# Substitutions in a minibinder against Tse2

The target is the toxin Tse2 from Pseudomonas aeruginosa.

Target sequence: MSYDYEKTSLTLYRAVFKANYDGDVGRYLHPDKELAEAAEVAPLLHPTFDSPNTPGVPARAPDIVAGRDGLYAPDTGGTSVFDRAGVLRRADGDFVIPDGTDIPPDLKVKQDSYNKRLQATHYTIMPAKPMYREVLMGQLDNFVRNAIRRQWEKARGL

Starting binder sequence: QEETREERRERLRARIREAYERARNNSALAGDTSYISSLFDVLAAAESDDDDDWEEEILDLLD

Structure prediction before any mutation:
């Protein structure tokens, strides 16, 4: 028996601002075989959450907000991606989610607005059902792994 | 009087937040909140540059 996962129908691009990460995430802009086989991945698809740890720091508005029950639900925000590379030119590059990438079943990719000036359509990666933050983070990390494996497959012509 | 560079950045940050709050408070615009919030990352990246074109760039991205 095989499972059929929903797959991305187009290539999506996640703008990467290296300053937002503790480690050197530049390797994710051009993944290699070692990265495709890694169990641990950088949190490239994590949104900014609504629970800042340091009072008084100039607030960046969160990308996603939990309900009163502590659960992140569909249509409460999520992770910003585009259908074109280089849309946010101040980013250090884009992490690529190729067409045909398995979408973890607890996530969905929602088409948002088309921006005529950018000639790009915005998409939001979000929970498909209510879930706790740690579950969402884990599913997003799975999506990163799936995307890297798909990139490596395409490079090999598979 | 002449607005300092930092005063201009703070005014722009406030505009991004206003757009974000409008989107969060209007279900017809709810799909745009992650896009608008990502503009804070663009502004933060622009703060490391000496050029002055970042304000017009952010204003264009808000439209």
């Amino acid at each position: 028996m095989s499972y059929d996962y929903e797959k991305t129908s187009l290539t999506l691009y996640r703008a990467v601002f290296k300053a937002n990460y503790d480690g050197d995430v530049g390797r994710y802009l051009h993944p290699d075989k070692e990265l495709a086989e890694a169990a641990e991945v950088a949190p490239l698809l994590h949104p900014t959450f609504d629970s800042p740890n340091t009072p008084g720091v100039p607030a960046r508005a969160p990308d996603i907000v939990a309900g009163r029950d502590g659960l992140y639900a569909p249509d409460t925000g999520g992770t910003s991606v585009f259908d074109r590379a280089g849309v946010l030119r101040r980013a250090d590059g884009d992490f690529v989610i190729p067409d045909g990438t398995d979408i973890p079943p607890d996530l969905k990719v929602k088409q948002d607005s088309y921006n005529k000036r950018l000639q790009a359509t915005h998409y939001t990666i979000m929970p498909a059902k209510p879930m706790y933050r740690e579950v969402l983070m884990g599913q997003l990390d799975n999506f990163v792994r799936n995307a890297i494996r798909r990139q490596w497959e395409k490079a090999r012509g598979l | 009087q002449e607005e300092t560079r930092e005063e201009r950045r703070e005014r722009l940050r406030a505009r991004i937040r206003e757009a974000y709050e409008r989107a969060r408070n209007n279900s017809a615009l709810a799909g745009d909140t992650s896009y608008i919030s990502s503009l804070f990352d663009v502004l933060a990246a622009a703060e490391s540059d000496d050029d002055d074109d970042w304000e017009e760039e952010i204003l264009d991205l808000l439209d």

All structures and binding outcomes here are inferred by computation, and none has been measured.

## Helices 2 and 3 along the target's loops and strands

Round 1 makes the binder substitution E57Y, in helix 3, and predicted affinity falls. The glutamate forms salt bridges with target R89 and R90. Tyrosine instead lies against target L88 and R89 and hydrogen-bonds to the backbone of that loop, which apparently does not repay the loss of a negative charge beside two arginines. The starting design remains the parent sequence, on which new substitutions are made.

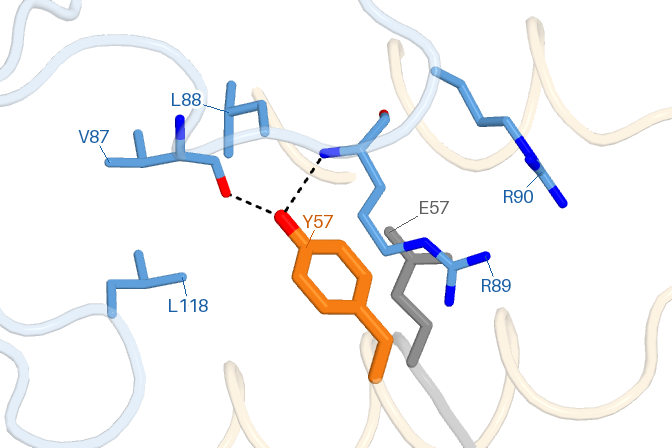
Binder E57Y with target V87, L88, R89 and R90, showing the old side chain in gray, the new one in orange and target residues in blue. Dashes in these pictures mark polar contacts in a single prediction; some don't hold up in repeat predictions, and the text doesn't count them.

Round 2 combines G31H in helix 2 with E57F, and the design ranks far worse. Binder G31 sits at the edge of contact with target D112, H122 and T124, where a histidine may not fit, and phenylalanine cannot form the salt bridges of binder E57. The variant has no reliable bound arrangement, and the two effects cannot be separated. Both substitutions are dropped.

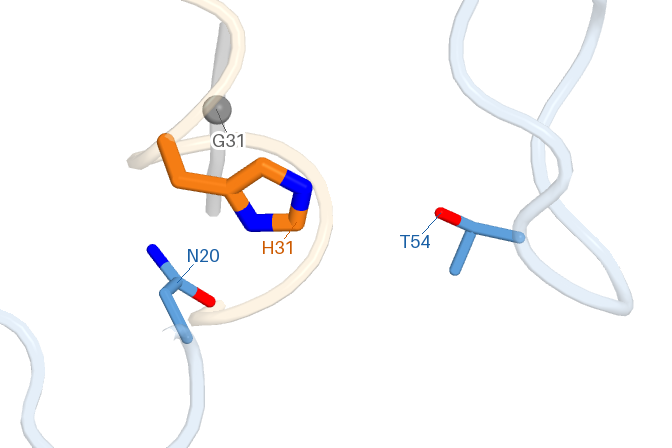
Binder G31H with target N20 and T54, the old binder superimposed on the new pose.

With V42I in helix 2, round 3 is predicted to bind worse. Both valine and isoleucine rest against target L88 and R90. Elsewhere, binder Y20 loses its packing against target P62, and binder D32 comes close to the like charge of target D112. The extra methyl group may nudge the binder into a poorer fit, and valine stays.

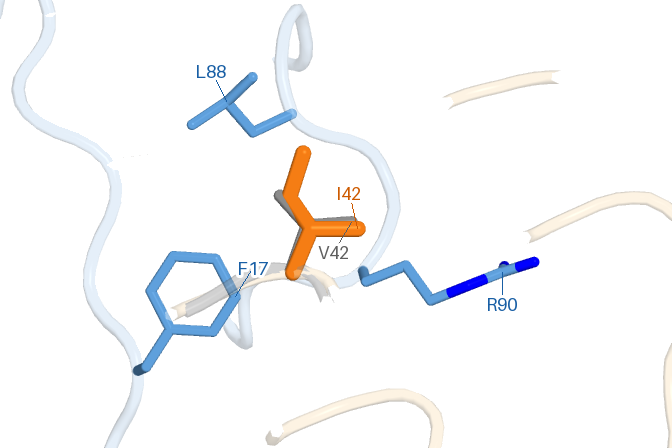
Binder V42I beside target F17, L88 and R90.

Round 4 places L61H in helix 3, and the modelled interface improves. Leucine contacts target L118, whereas histidine also reaches target V87 and L88, so its flat ring plausibly helps by spanning two loops. Nearby, binder E57 gains a hydrogen bond to the backbone of target R89, and the backbone of binder D60 gains one to target N115. L61H enters the parent sequence.

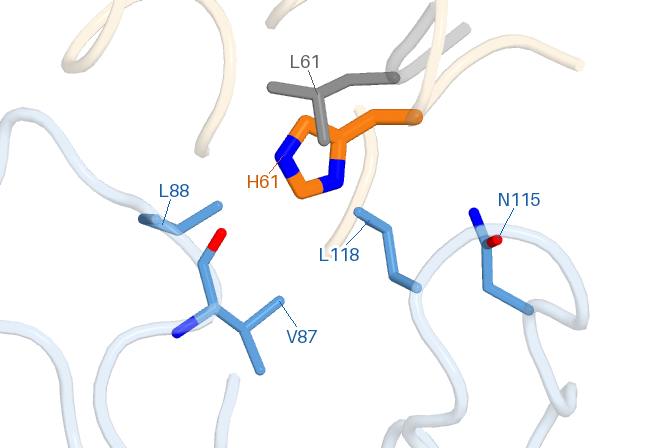
Binder L61H among target V87, L88, N115 and L118.

## Helices 1 and 2 around target R60 and D63

Round 5 pairs S37W with D41L in helix 2 and ranks far worse. In the parent sequence, binder S37 hydrogen-bonds to target R60 and D63, while binder D41 touches target F17 and forms a salt bridge with target R60. Two hydrophobic side chains, one very bulky, probably suit this charged patch poorly. The variant cannot be placed on the target with confidence, so the cause is uncertain, and neither substitution is kept.

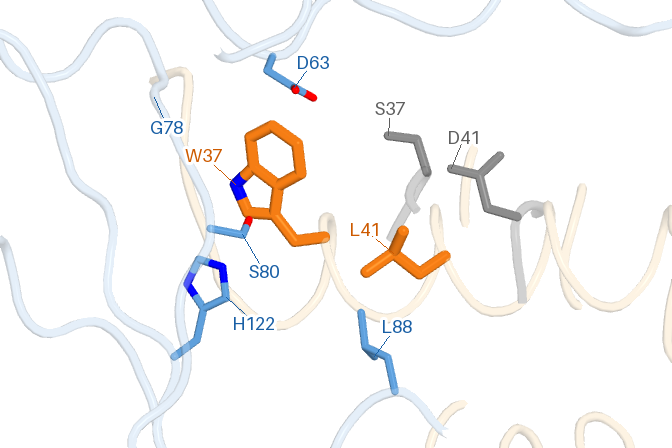
Binder S37W and D41L with target D63, G78, S80, L88 and H122, the old binder overlaid on the new pose.

In round 6, L39I makes predicted affinity fall sharply. Binder L39, in helix 2, only grazes target L88, and the variant yields no dependable complex, so the contacts do not explain the loss. Isoleucine branches closer to the backbone and might disturb the helix or the binder's own packing. Leucine is retained.

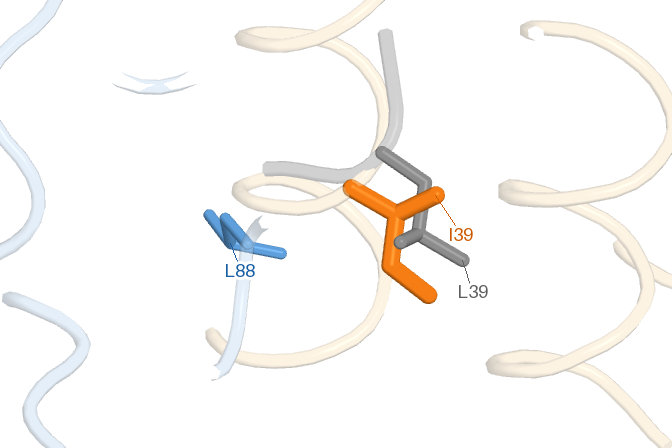
Binder L39I with target L88.

Round 7 tries R17W in helix 1 with S37A, and the ranking is essentially unchanged. The arginine hardly reaches the target, while tryptophan lies along target P58, R60 and A61 and hydrogen-bonds to the proline's backbone. Alanine trades the serine's hydrogen bonds for simple packing against target D63. Gains and losses may cancel, and the parent sequence stays as it is.

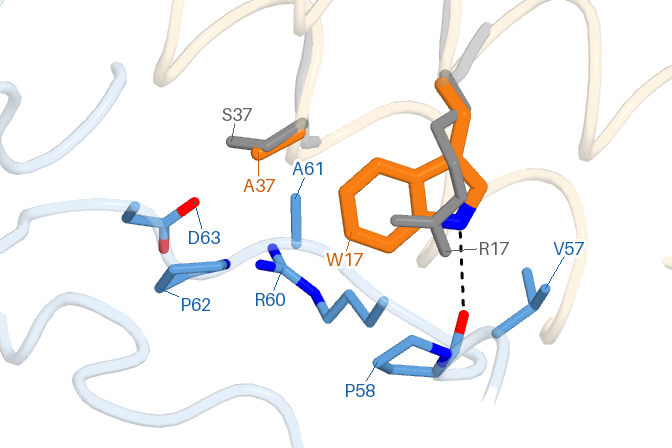
Binder S37A and R17W with target P58, R60, A61 and D63.

R24M in helix 1 and A45T in helix 2 make up round 8, which is predicted to bind far worse. Binder R24 normally rests on target V65, and binder A45 on target F17. Methionine removes a charge, and threonine is both bulkier and less favorable in a helix than alanine. Either could matter, but there is no trustworthy structure to show how. The pair is discarded.

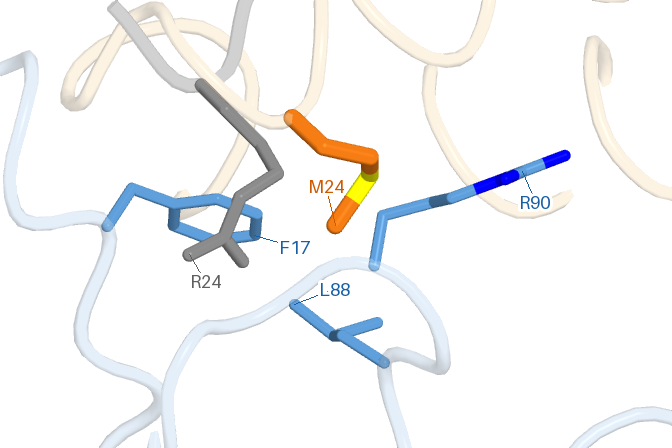
Binder R24M with target F17, L88 and R90, the old binder superimposed on the new pose.

## The interface rim and the target's strands

Round 9 introduces A30S and T33I at the beginning of helix 2, and predicted affinity rises. Binder A30 has no consistent partner, but serine touches target D75 and hydrogen-bonds to its backbone. Isoleucine settles against target G77, which the threonine only brushes, and the backbone of binder G31 gains a hydrogen bond to target H122. This end of the helix seems better seated, although neither substitution can be credited alone. Both join the parent sequence.

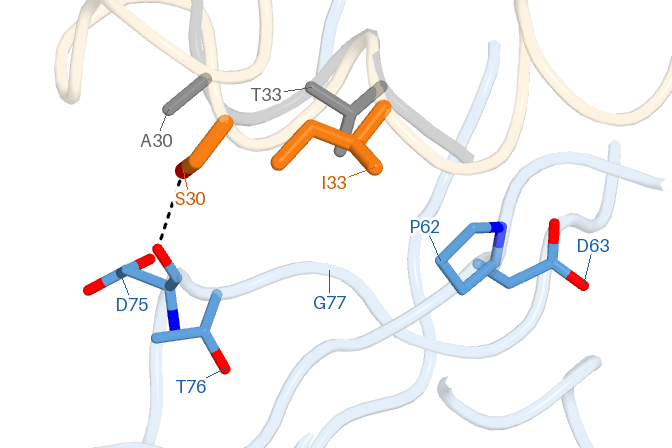
Binder T33I and A30S with target D63, D75, T76 and G77.

Round 10, D63Q at the binder's C-terminus, ranks better. Both side chains make only marginal contact with target R117, and glutamine also skims target N115. Target R90 gains packing from binder E57 while losing it from binder V42. These small shifts offer no clear explanation for the gain. D63Q is carried forward.

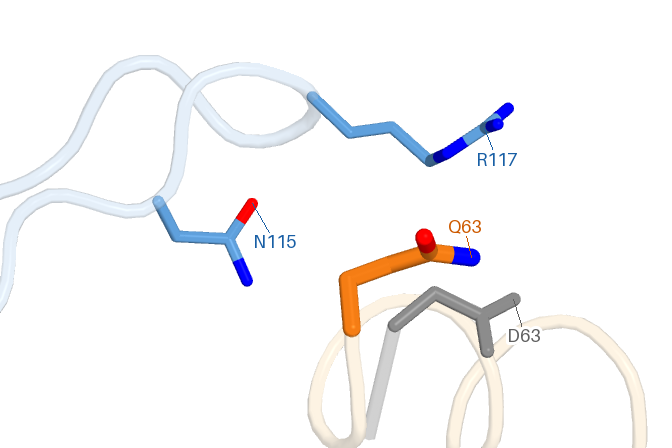
Binder D63Q near target N115 and R117.

Under I33K and Y35L in round 11, the modelled interface deteriorates badly. Binder I33 lies against target T76 and G77, whereas lysine finds no stable partner. Leucine keeps the tyrosine's contacts with target F82 and H122, but the binder shifts, and its Y20 and R24 lose contacts with target A61, P62 and V65. Losing the isoleucine's packing, the aromatic ring or both may unseat helix 2. Neither substitution is adopted.

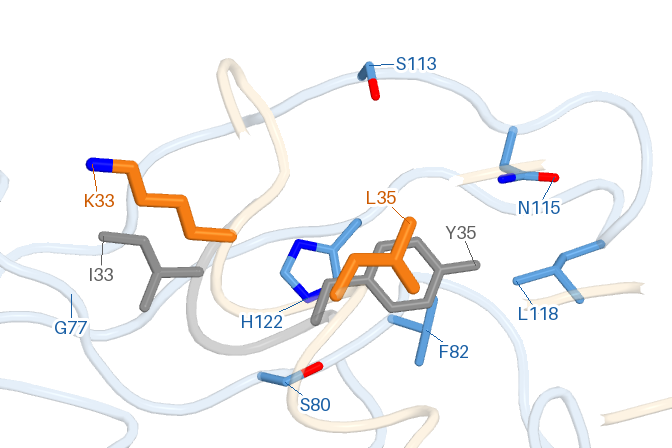
Binder Y35L and I33K with target G77, S80, F82 and H122.

Round 12 applies R17W and S37A to the current parent sequence, and the design is predicted to bind slightly better. Tryptophan covers target A59, R60 and A61, where arginine scarcely makes contact. Alanine rests against target D63 and gives up hydrogen bonds to target R60, A61 and D63. The same pair is neutral in round 7, so its small benefit may depend on the substitutions adopted since. Both are kept.

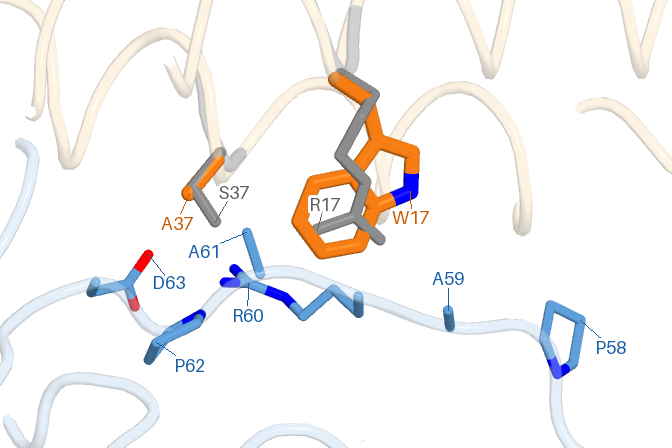
Binder S37A and R17W with target A59, R60, A61 and D63.

## Aromatic contacts at target F82 and P62

Round 13 tests Y35H alone, and predicted affinity holds about level. Histidine meets target F82 and H122 as tyrosine does, suggesting that a smaller aromatic ring is enough for this strand surface. Binder E57 and H61 gain hydrogen bonds to the target backbone, while binder D51 loses its salt bridge to target R89. The parent sequence keeps tyrosine.

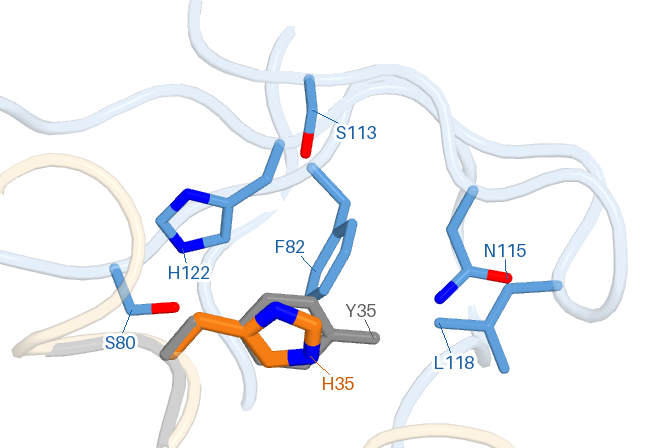
Binder Y35H with target S80, F82, L118 and H122.

Y20W in helix 1 accompanies Y35H in round 14, which ranks about the same as the parent sequence. Tryptophan preserves the packing against target A61 and P62 and the hydrogen bond to the proline's backbone, and it extends to target V65. Histidine again lies against target F82 and H122. Each new ring appears to do much the same job as the old one, and neither is carried forward.

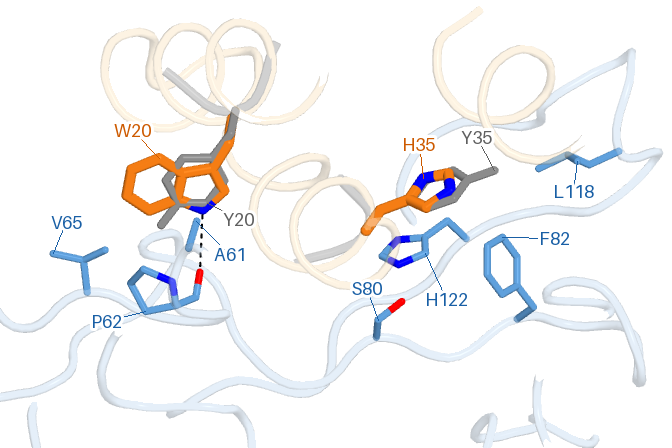
Binder Y35H and Y20W with target A61, P62, V65, F82 and H122.

## Around target R89, R90 and R117

Round 15 makes V42Y and D51Q, and the modelled interface deteriorates. Tyrosine reaches beyond the valine's contact with target L88 to target F17, R89 and R90. In the binder loop, glutamine replaces salt bridges to both arginines with a hydrogen bond and packing at target R90, and binder D49 also loses its salt bridge. The lost charge pairing may be responsible, as may extra bulk at binder position 42, which would agree with round 3. Both substitutions are set aside.

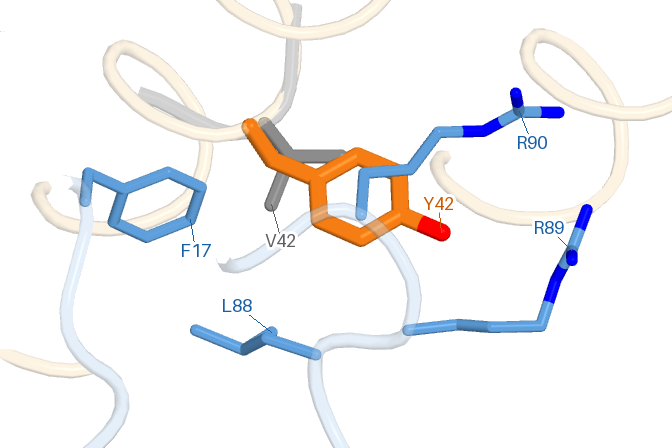
Binder V42Y with target F17, L88, R89 and R90.

Predicted affinity falls with D60W, the helix 3 substitution of round 16. Tryptophan keeps the backbone hydrogen bond to target N115 and the packing against target R117, and it adds contact with target L118. It cannot form the aspartate's salt bridge with target R117, which seems to be worth more than the added surface. Aspartate stays.

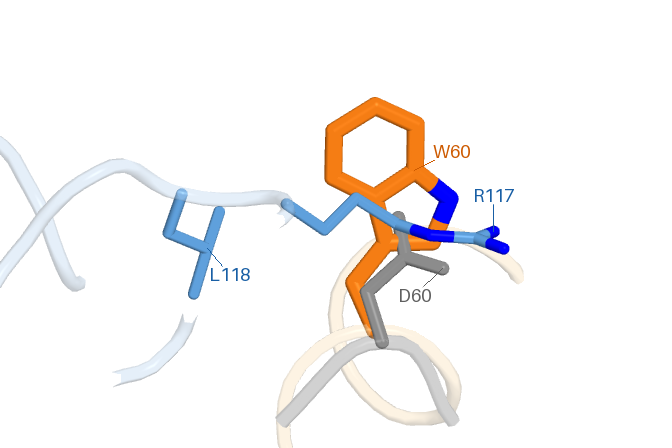
Binder D60W beside target R117 and L118.

Round 17 combines Y35H with D49E, and the ranking hardly moves. The longer acid in the binder loop still pairs with target R90, and histidine still contacts target F82 and H122. Binder R13 gains hydrogen bonds to the backbone of target V57 and P58, while binder D51 and E57 lose their salt bridges to target R89, possibly an even exchange. The parent sequence is unchanged.

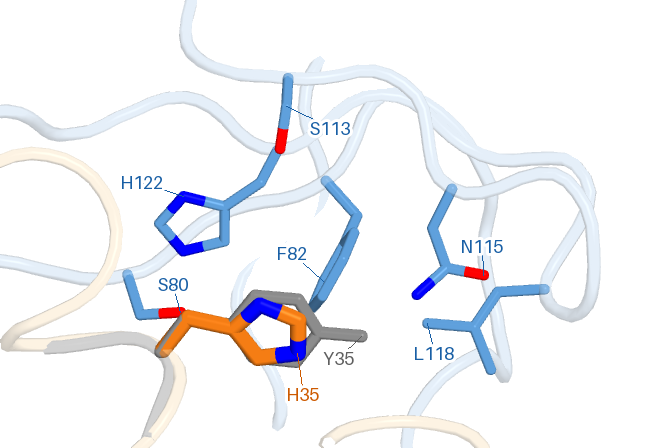
Binder Y35H with target F82, S113, N115 and H122.

## The whole interface

The best design is the one from round 12, carrying R17W, A30S, T33I, S37A, L61H and D63Q. It ranks far better than the starting design, and its interface is predicted with confidence.

Final binder sequence: QEETREERRERLRARIWEAYERARNNSALSGDISYIASLFDVLAAAESDDDDDWEEEILDHLQ

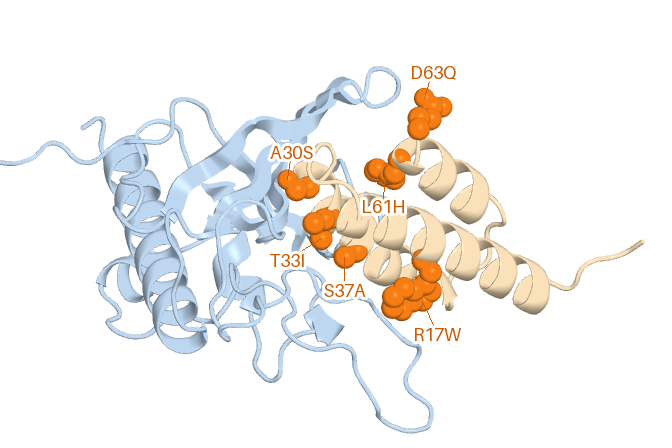
The final complex, with the target in pale blue, the binder in pale orange and the side chains that differ from the start as orange spheres.

The predictions favor acidic side chains facing the target's arginines: binder D49, D51 and E57 at target R89 and R90, binder D60 at target R117, and binder D41 at target R60. The evidence is most direct for binder E57 and D60, where single aromatic replacements rank worse despite new packing.

Rings are favored elsewhere. Histidine at binder position 61 spans target V87 and L118. Tyrosine or histidine at binder position 35 suits target F82 and H122, and tyrosine or tryptophan at binder position 20 suits target A61 and P62. Binder S30 and I33, along the target loop from D75 to G77, are supported as a pair, as are binder W17 and A37, more weakly. Glutamine is preferred to aspartate at the binder's C-terminus, for no evident structural reason.

The predictions argue against trading salt bridges for hydrophobic bulk, enlarging binder V42 or replacing binder L39 with isoleucine. They also suggest caution with larger side chains at binder positions 31, 37 and 45, although those are tested only alongside other substitutions.